The surface this nanobody covers belongs to a GNAT family N-acetyltransferase from Bacillaceae. Along one helical stretch, the target displays acidic E34, D35 and E38, followed by Q41, T42 and K45. Its Y22 and I27 offer greasy footholds, and the patch extends past F78 and Y79 to strand residues such as T136 and a loop spanning I163 to T166.

Target sequence: MINLKPIETSIGKDVNALAEIYCGAFIGNDYTSEDLYEAKQTFIKHVTYPGFRGIKYINESEEILGFAYGYTSLPEQFYRNKLDGHLDEIEKNKWLQECFEFVELAVDVKSRQSGIGKQLHDYLLNYVNHDTSILTTSIDNFPAINLYKSREWQIIKRNVVLIPGTEPQIIMGKKLGATIEEIPHTY

Starting nanobody: QVQLVETGGGLVQAGGSLRLSCAASGRTRPLYVMAWFRQAPGTEREFVALIYASGATYYADSVKGRFVISRDNDKNMAYLQMNSLKSEDTAIYYCGAVLFPFRDDYLDPDNIYYWGQGTQVTVSS

A model of the two together, with the target as the first chain:
């Protein structure tokens, strides 16, 4: 995949472009330099997390059009602690043992509906060696939910408020293939 | 440009009350989190209370039951009603803000990048 490359974390070069894509996708056209700074600081922190993996999609001019990333889900992480509080022991044993948290997937608004999101998703998860992956998304984010269902994600919990006072989330899990011969999981 | 201005500090007798206000300007969207932290001389900035745009609240154990945080999303204002004040509450009180939701612990001041200049609260015995 010539258009799909690792995010370059060692020089901070890609983080500015990631923040612009993120803010455009989730805040909109009127995002500010303060929004960019806040997003940038968050990404700088996440790239230091154990098991971090990030993929960018570039065009012929090497412009970044989208990205996806995640990291190993570990008990000391803030968001993992929230997930632990909403899953029972059977669910935790099934989903959180060797787990990759699928944290962000964003595509430049001008490049949406071109298959970039699916390519980023599939490429990122093909190169992690965890047994499972977990994500959360808002209960009303039907385009994302439909994409994840089409990529064999299972719903673990519906309508969960992981951080009090925030929008309800769906918790989804995906069993990952460990070999190139593994057949995709079914629902 | 986001700016935060605290008002309402002052000198108060132990057992008394004060109400702090934090006005945010330079942003039309509601702030995701507005928070109060405090710092006594020679200490680190410590969490007091926070409120999400949704109205959900969190309090430090040391102030629970005595302090009430509230907000007005239309005005981007946050308020801290401080009751039954003790000499241990003497500090500079800072308003902090988070602009957009990330999955971070905002009880940790290192995850907050926008602060006011602070207002002094002094509780005399």
């Amino acid at each position: 995949m010539i258009n799909l490359k690792p995010i370059e974390t060692s020089i901070g070069k890609d983080v500015n472009a990631l923040a612009e894509i993120y803010c455009g996708a989730f805040i909109g056209n009127d995002y500010t330099s303060e929004d960019l700074y806040e997003a940038k600081q968050t990404f700088i922190k996440h790239v230091t997390y154990p098991g971090f993996r990030g993929i960018k999609y570039i065009n012929e001019s090497e412009e970044i059009l989208g990205f996806a990333y995640g990291y190993t889900s570990l008990p000391e992480q803030f968001y993992r602690n929230k997930l632990d509080g909403h899953l029972d022991e059977i669910e935790k044993n099934k989903w959180l043992q060797e787990c990759f948290e699928f944290v962000e997937l964003a595509v430049d608004v001008k490049s949406r509906q071109s298959g970039i999101g699916k390519q980023l998703h599939d490429y990122l998860l093909n190169y992690v060696n965890h047994d499972t992956s977990i994500l959360t998304t808002s209960i009303d984010n039907f385009p994302a939910i439909n994409l994840y269902k089409s990529r064999e994600w299972q719903i673990i919990k519906r309508n969960v408020v992981l951080i009090p006072g925030t929008e309800p989330q769906i918790i989804m899990g995906k069993k990952l293939g460990a070999t190139i011969e593994e057949i995709p999981h079914t629902y | 440009q986001v700016q935060l201005v605290e008002t309402g500090g002052g000198l108060v007798q132990a057992g008394g009350s004060l109400r702090l206000s934090c006005a945010a300007s330079g942003r039309t969207r509601p702030l995701y989190v507005m928070a109060w932290f405090r710092q006594a001389p020679g200490t680190e900035r410590e969490f007091v209370a926070l409120i999400y745009a949704s109205g959900a609240t969190y309090y430090a154990d040391s102030v629970k039951g005595r302090f009430v945080i509230s907000r007005d999303n239309d005005k981007n204002m946050a308020y801290l009603q401080m009751n039954s004040l003790k000499s241990e509450d003497t500090a500079i009180y800072y308003c902090g803000a988070v602009l957009f939701p990330f999955r971070d612990d905002y009880l940790d001041p290192d995850n907050i990048y926008y602060w006011g200049q602070g207002t002094q609260v002094t509780v005399s015995s």

Numbering runs sequentially along each chain, without an antibody scheme. The nanobody's third binding loop, CDR3, supplies most of the starting contacts, helped by CDR1 and framework residue V2. Every structure and binding verdict here comes from computation, not experiment.

All mutations are in the nanobody. Each mutant is built on the best design so far and compared with it, and its mutations carry forward only if it takes the lead.

What happens with V98G and D104G in CDR3?

Prediction: the mutant is much less likely to bind, by the model. Position 98 only grazes target E38 either way, but D104 gives up a salt bridge to target K45, and binder F100 loses its backbone hydrogen bond to target E38. Two glycines may also loosen the loop.

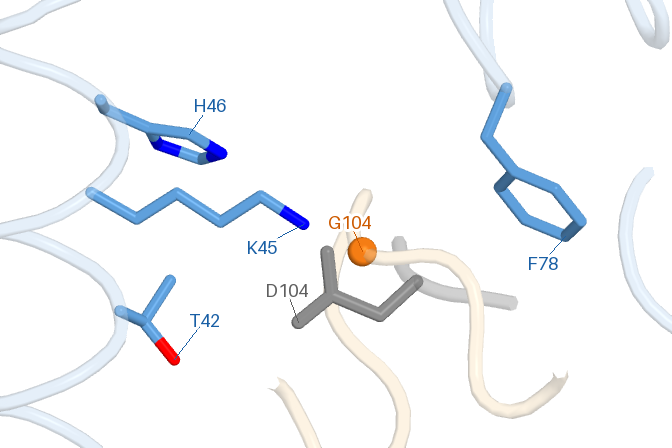
D104G near target T42, K45 and F78, with the old side chain gray, the new orange and target residues blue. Only one of the repeated predictions is pictured each time, with dashes for its possible hydrogen bonds; a bond that most other predictions lack is treated as absent in the text.

How does P101V fare alongside Y114N?

Prediction: modelled binding is about the same, so neither is kept. Proline and valine alike just brush target Y22. At the end of CDR3, Y114 lay against target E34 and hydrogen-bonded to its backbone; the smaller asparagine bonds to target E38 instead, perhaps an even trade.

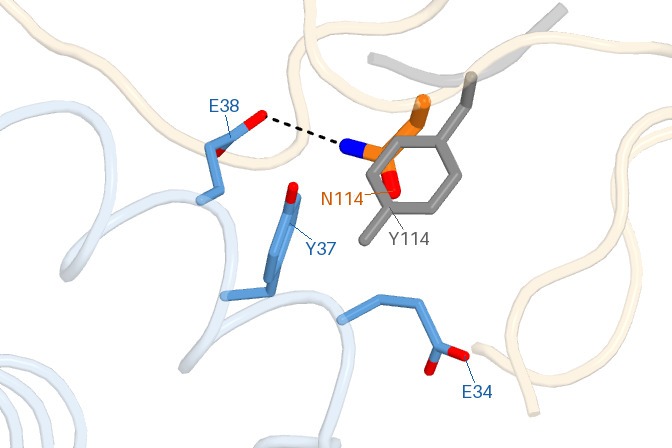
Y114N with target E34, Y37 and E38.

What about S54G in CDR2, with D104Y?

Prediction: computed binding is weaker. Position 54 loses its light touch on target G165. Tyrosine at 104 replaces the salt bridge with packing against target T42, K45 and H46 and a hydrogen bond to T42's backbone, but the added contact brings no net benefit in this pairing.

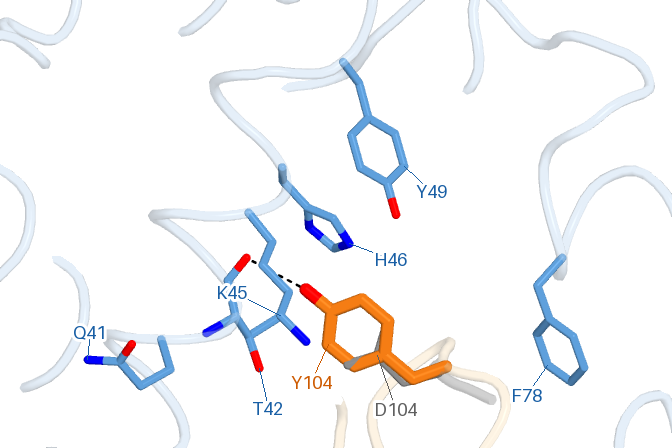
D104Y with target T42, K45 and H46.

And S54N together with Y114N?

Prediction: this mutant is more likely to bind, by the model, and becomes the best design so far. N114 again bonds to target E38. N54 settles against target G165, as does binder Y32. Since Y114N changed little in its earlier pairing, the longer side chain at 54 plausibly helps, reaching a glycine that leaves its backbone exposed.

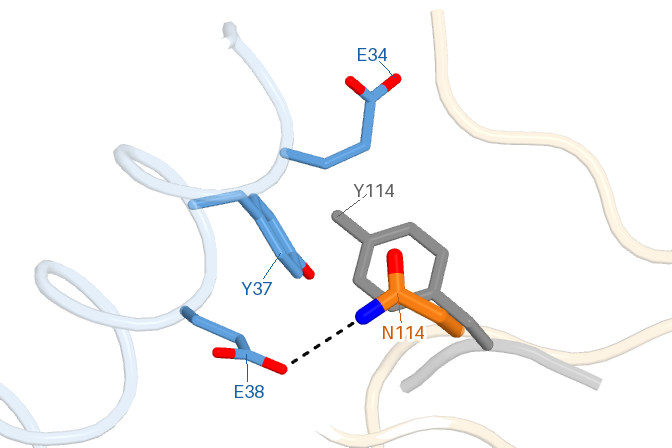
Y114N beside target E34, Y37 and E38.

What do R29F, Y32W, F102W and D105E do?

Prediction: binding is much less likely, and the model cannot place the nanobody reliably. Previously, R29 paired with target D30, Y32 met the target's P164 loop, F102 nestled among target Y22, E38, A39 and T42, and D105 touched target F78. Lost charge or added bulk could be responsible.

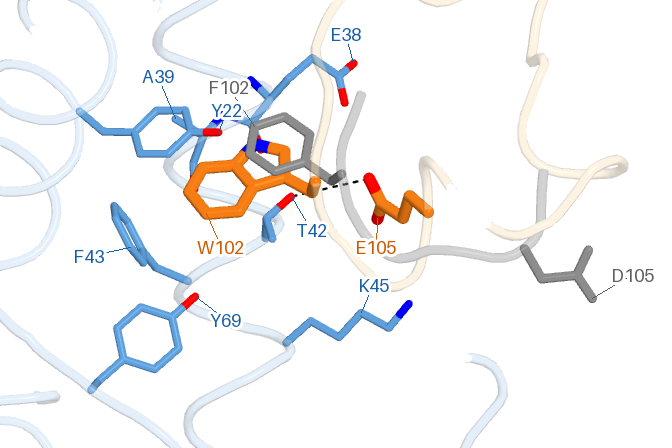
F102W and D105E with target Y22, T42, F43 and K45.

How does the model treat V98D plus D105W?

Prediction: it rates binding far less likely and finds no trustworthy arrangement. Aspartate at 98 would put negative charge near target E38, while tryptophan needs much more room than D105 did beside target F78. Either could be unwelcome.

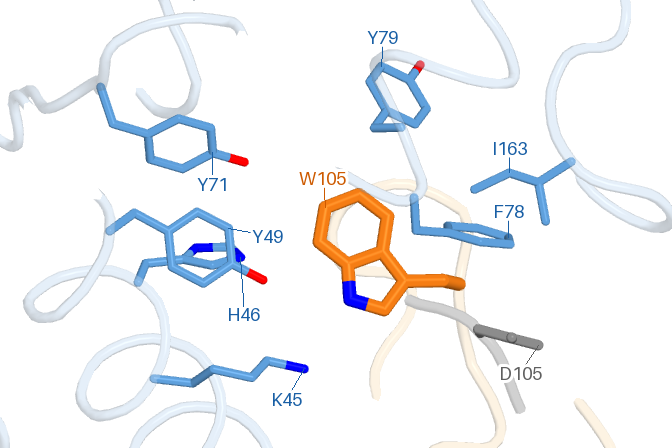
D105W laid onto the earlier design's pose, near target F78 and Y79.

What follows from A97S and Y113Q?

Prediction: modelled binding is far weaker, with the docking left uncertain. A97 scarcely reached the target, whereas Y113 rested across target Y37, E38 and Q41. Losing that broad ring is the more obvious suspect, though the mutations are not separated.

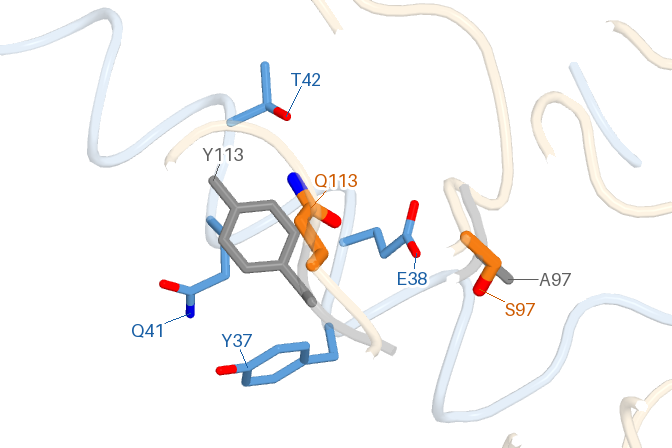
Y113Q and A97S with target Y37, E38 and Q41.

Where do T28I, R29K, R103N and D105S lead?

Prediction: to much weaker computed binding. Position 28 stays off the target, K29 keeps the salt bridge to target D30 but leaves I27, and S105 still touches target F78. R103 had reached target T136 and I163; the shorter asparagine loses both, bonding to target E101 instead. Reach may matter here.

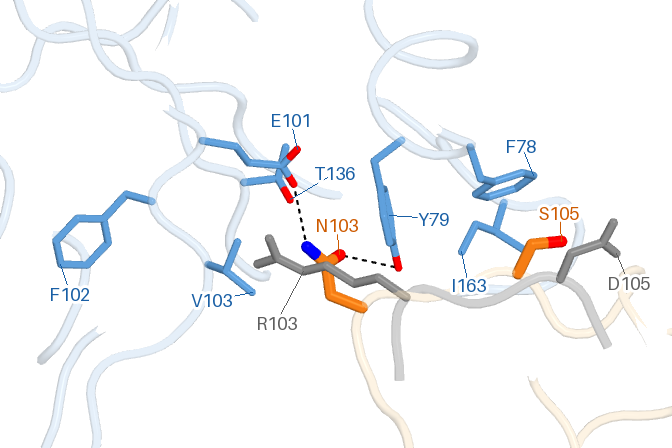
R103N and D105S with target F78, Y79, E101 and T136.

What is the effect of T28R with Y113L?

Prediction: predicted binding falls sharply. R28 makes no lasting contact, and leucine touches the same target residues as tyrosine did: Y37, E38 and Q41. Binder L99 slips off target D35, but the contacts hardly explain so large a drop.

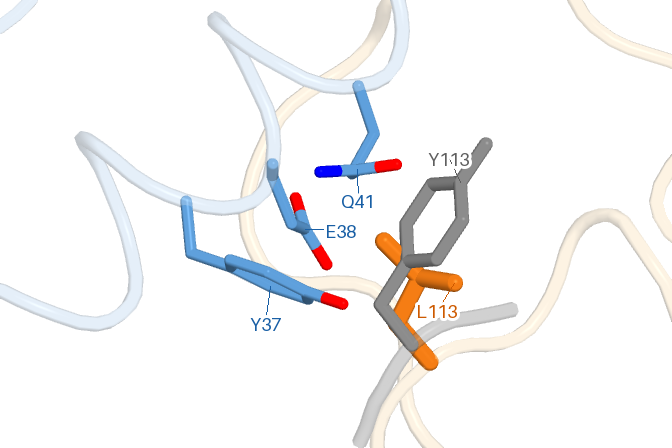
Y113L against target Y37, E38 and Q41.

How about the neighboring pair Y113R and N114D?

Prediction: the model finds this mutant much less likely to bind and offers no dependable complex. The ring at 113 is gone, and aspartate replaces an amide that hydrogen-bonded to target E38, probably setting like charges against each other.

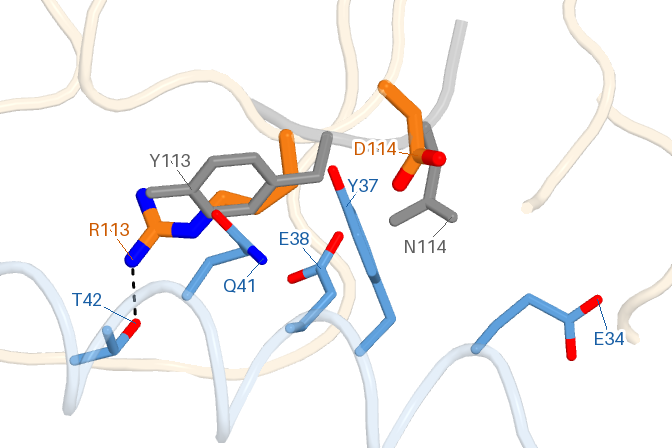
Y113R and N114D with target E34, Y37, E38 and Q41.

What do R27N and L99Y bring?

Prediction: weaker binding, as modelled. In CDR1, R27 loses its salt bridge to target D35, and asparagine finds no substitute. Tyrosine at 99 preserves leucine's contacts with target E34 and E38 but also lets go of D35. Leaving that acid unattended may be the cost.

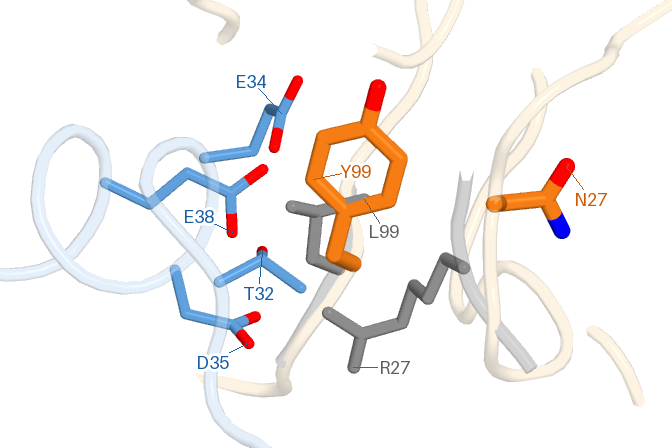
L99Y and R27N with target E34, D35 and E38.

What if R29S, R103K, D105I and Y113F come together?

Prediction: binding becomes far less likely, and the modelled placement is unreliable. Serine cannot reproduce R29's salt bridge to target D30, lysine lacks the branched tip R103 had near target T136, and isoleucine changes the chemistry beside target F78. Retaining a ring at 113 does not rescue the combination.

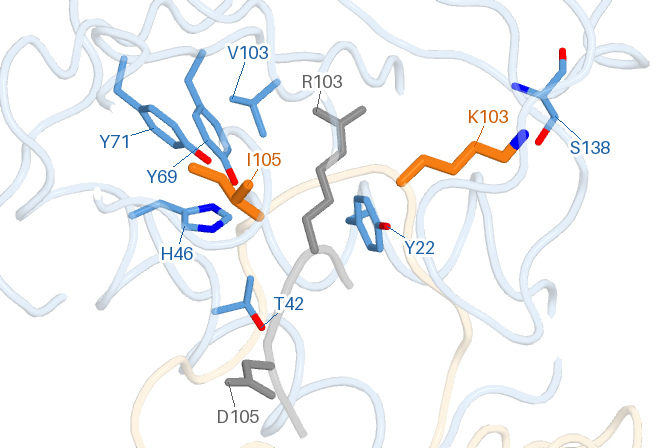
R103K and D105I laid onto the earlier design's pose, with target Y22, Y69, Y71 and V103.

How does CDR3 respond to F100L, P101D, F102L and D104G?

Prediction: computed binding is stronger, and all four carry forward. L100 leaves target Y22 and F26, keeps I27 and its backbone bond to E38, and now lies against D35, E38 and A39. L102 holds target Y22, A39 and T42, while D101 only skims Y22.

Smaller side chains may seat the loop better, though no one mutation can claim the gain. G104 again forfeits the salt bridge to target K45, so that bridge is dispensable in this setting.

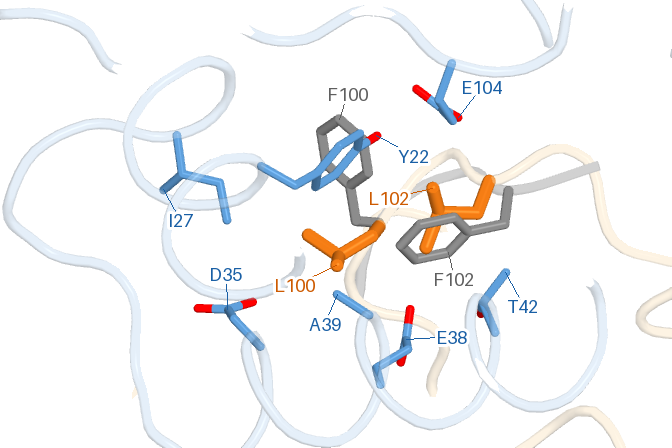
F100L and F102L with target Y22, I27, D35, E38, A39 and T42.

What comes of N54G and Y113K?

Prediction: the mutant is far less likely to bind, by the model. N54 had gained a hydrogen bond to the backbone of target G165, which glycine only grazes. Lysine at 113 touches target Y37 and Q41 but loses E38, despite their opposite charges.

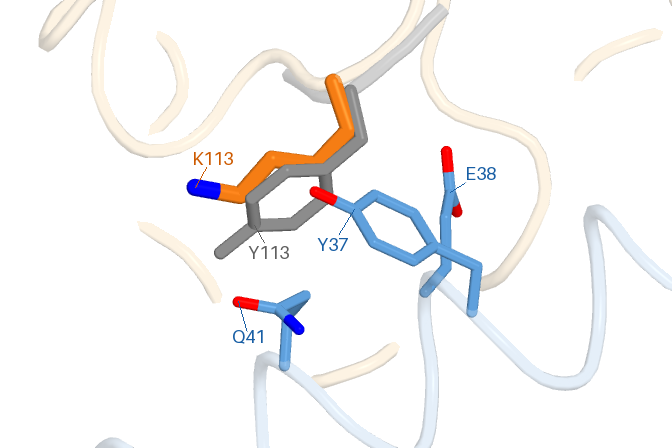
Y113K with target Y37, E38 and Q41.

How do Y52Q and R103Y compare?

Prediction: modelled binding is much weaker. In CDR2, glutamine abandons the ring's contacts with target P164 and G165. Tyrosine at 103 meets target Y79, E101 and V103 but lacks arginine's hydrogen bonds to T136. Binder V2 also leaves target E34, suggesting a wider shift.

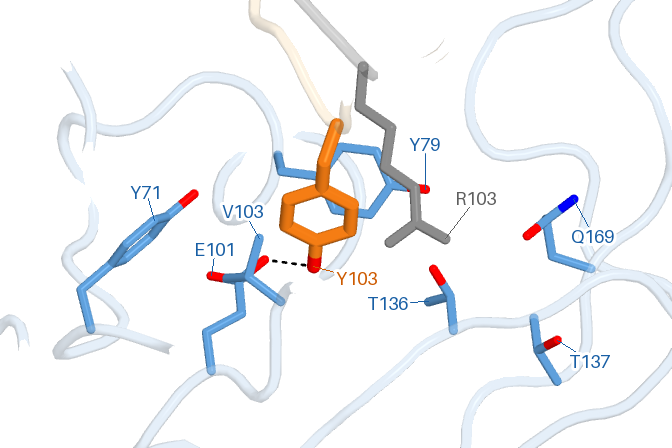
R103Y with target Y79, E101, V103 and T136.

What about V98I, L99N, R103N and Y113S?

Prediction: the model gives much poorer odds of binding and no credible docking. V98 was marginal, but L99 and Y113 both covered the target helix around E38, and R103 reached target T136. Making all three small and polar or shorter in reach probably removes too much support.

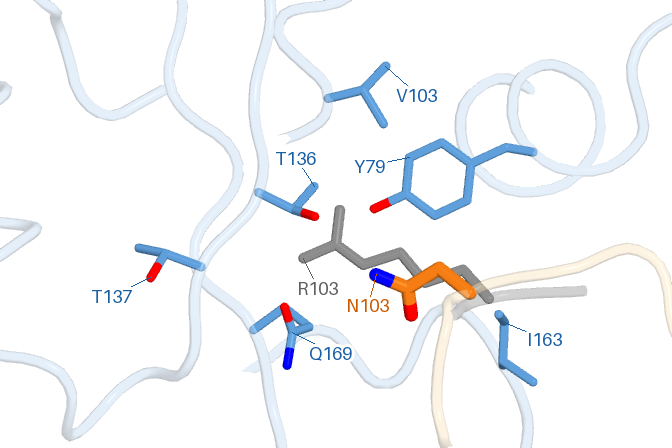
R103N with target Y79, V103 and T136.

What results from Y52V, V98R, Y113N and N114R?

Prediction: far weaker computed binding. R98 gains a salt bridge to target E38, and R114 switches from E38 to the backbone of target E34. Meanwhile V52 loses target P164, N113 retains almost no contact, and binder N54 leaves target G165. The new charge pair apparently cannot offset these losses.

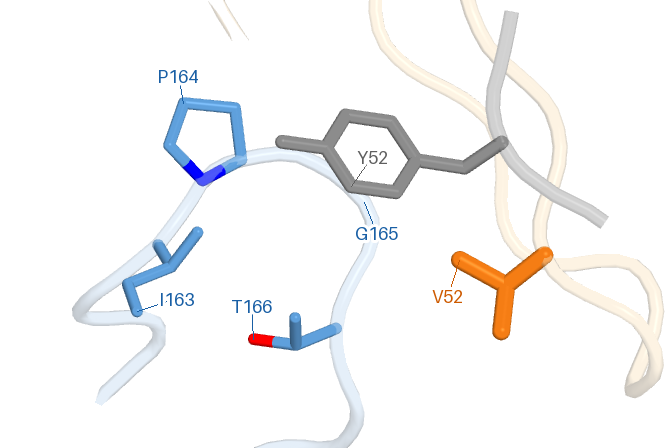
Y52V beside target P164, G165 and T166.

What do L102F and L107E change?

Prediction: the mutant is more likely to bind, by the model, and both mutations stay. The restored phenylalanine keeps target Y22, A39 and T42 and adds F43, plausibly filling this hydrophobic spot more fully. Position 107 has no stable target contact before or after, though glutamate could help indirectly.

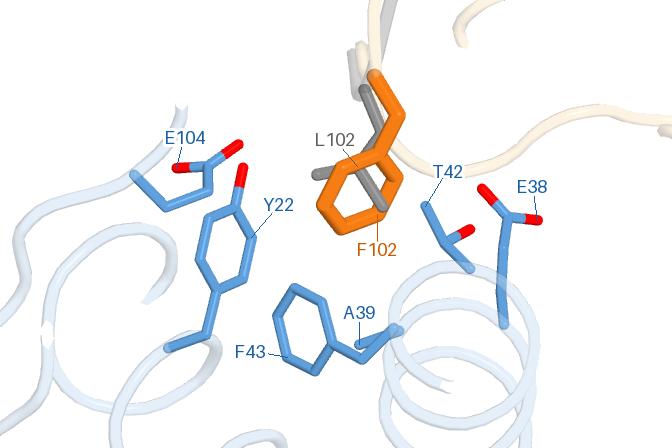
L102F with target Y22, A39, T42 and F43.

That mutant is the best design overall, with a confidently modelled interface and much stronger predicted binding than the start. It carries S54N, F100L, P101D, D104G, L107E and Y114N.

Final nanobody: QVQLVETGGGLVQAGGSLRLSCAASGRTRPLYVMAWFRQAPGTEREFVALIYANGATYYADSVKGRFVISRDNDKNMAYLQMNSLKSEDTAIYYCGAVLLDFRGDYEDPDNIYNWGQGTQVTVSS

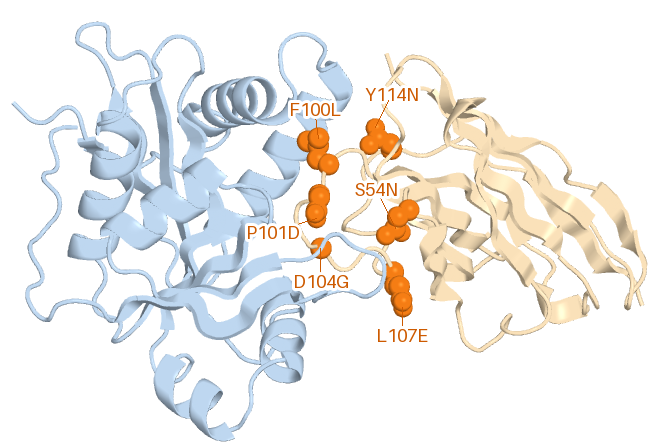
The final complex, with the target pale blue, the binder pale orange and side chains that differ from the start as orange spheres.

So what does this target want? The predictions favor a CDR3 that lays hydrophobic side chains along its acidic helix: leucines at 99 and 100, both backbone-bonded to target E38, and phenylalanine at 102 against target Y22 and F43. They also favor tyrosine at 113 across target Y37, E38 and Q41, and a long arginine at 103 reaching target T136 and E104. Every mutant that replaced either fared much worse in the model, though always with other mutations present.

Around that core, the preferred design has arginine at 27 for target D35, asparagine at 114 for target E38, and tyrosines at 52 and 58 with asparagine at 54 for the target's P164 to T166 loop. The predictions discourage acids at 98 or 114 beside target E38, tryptophan at 105, and trading the rings at 52 and 113 for smaller side chains, even when a new salt bridge comes with the deal.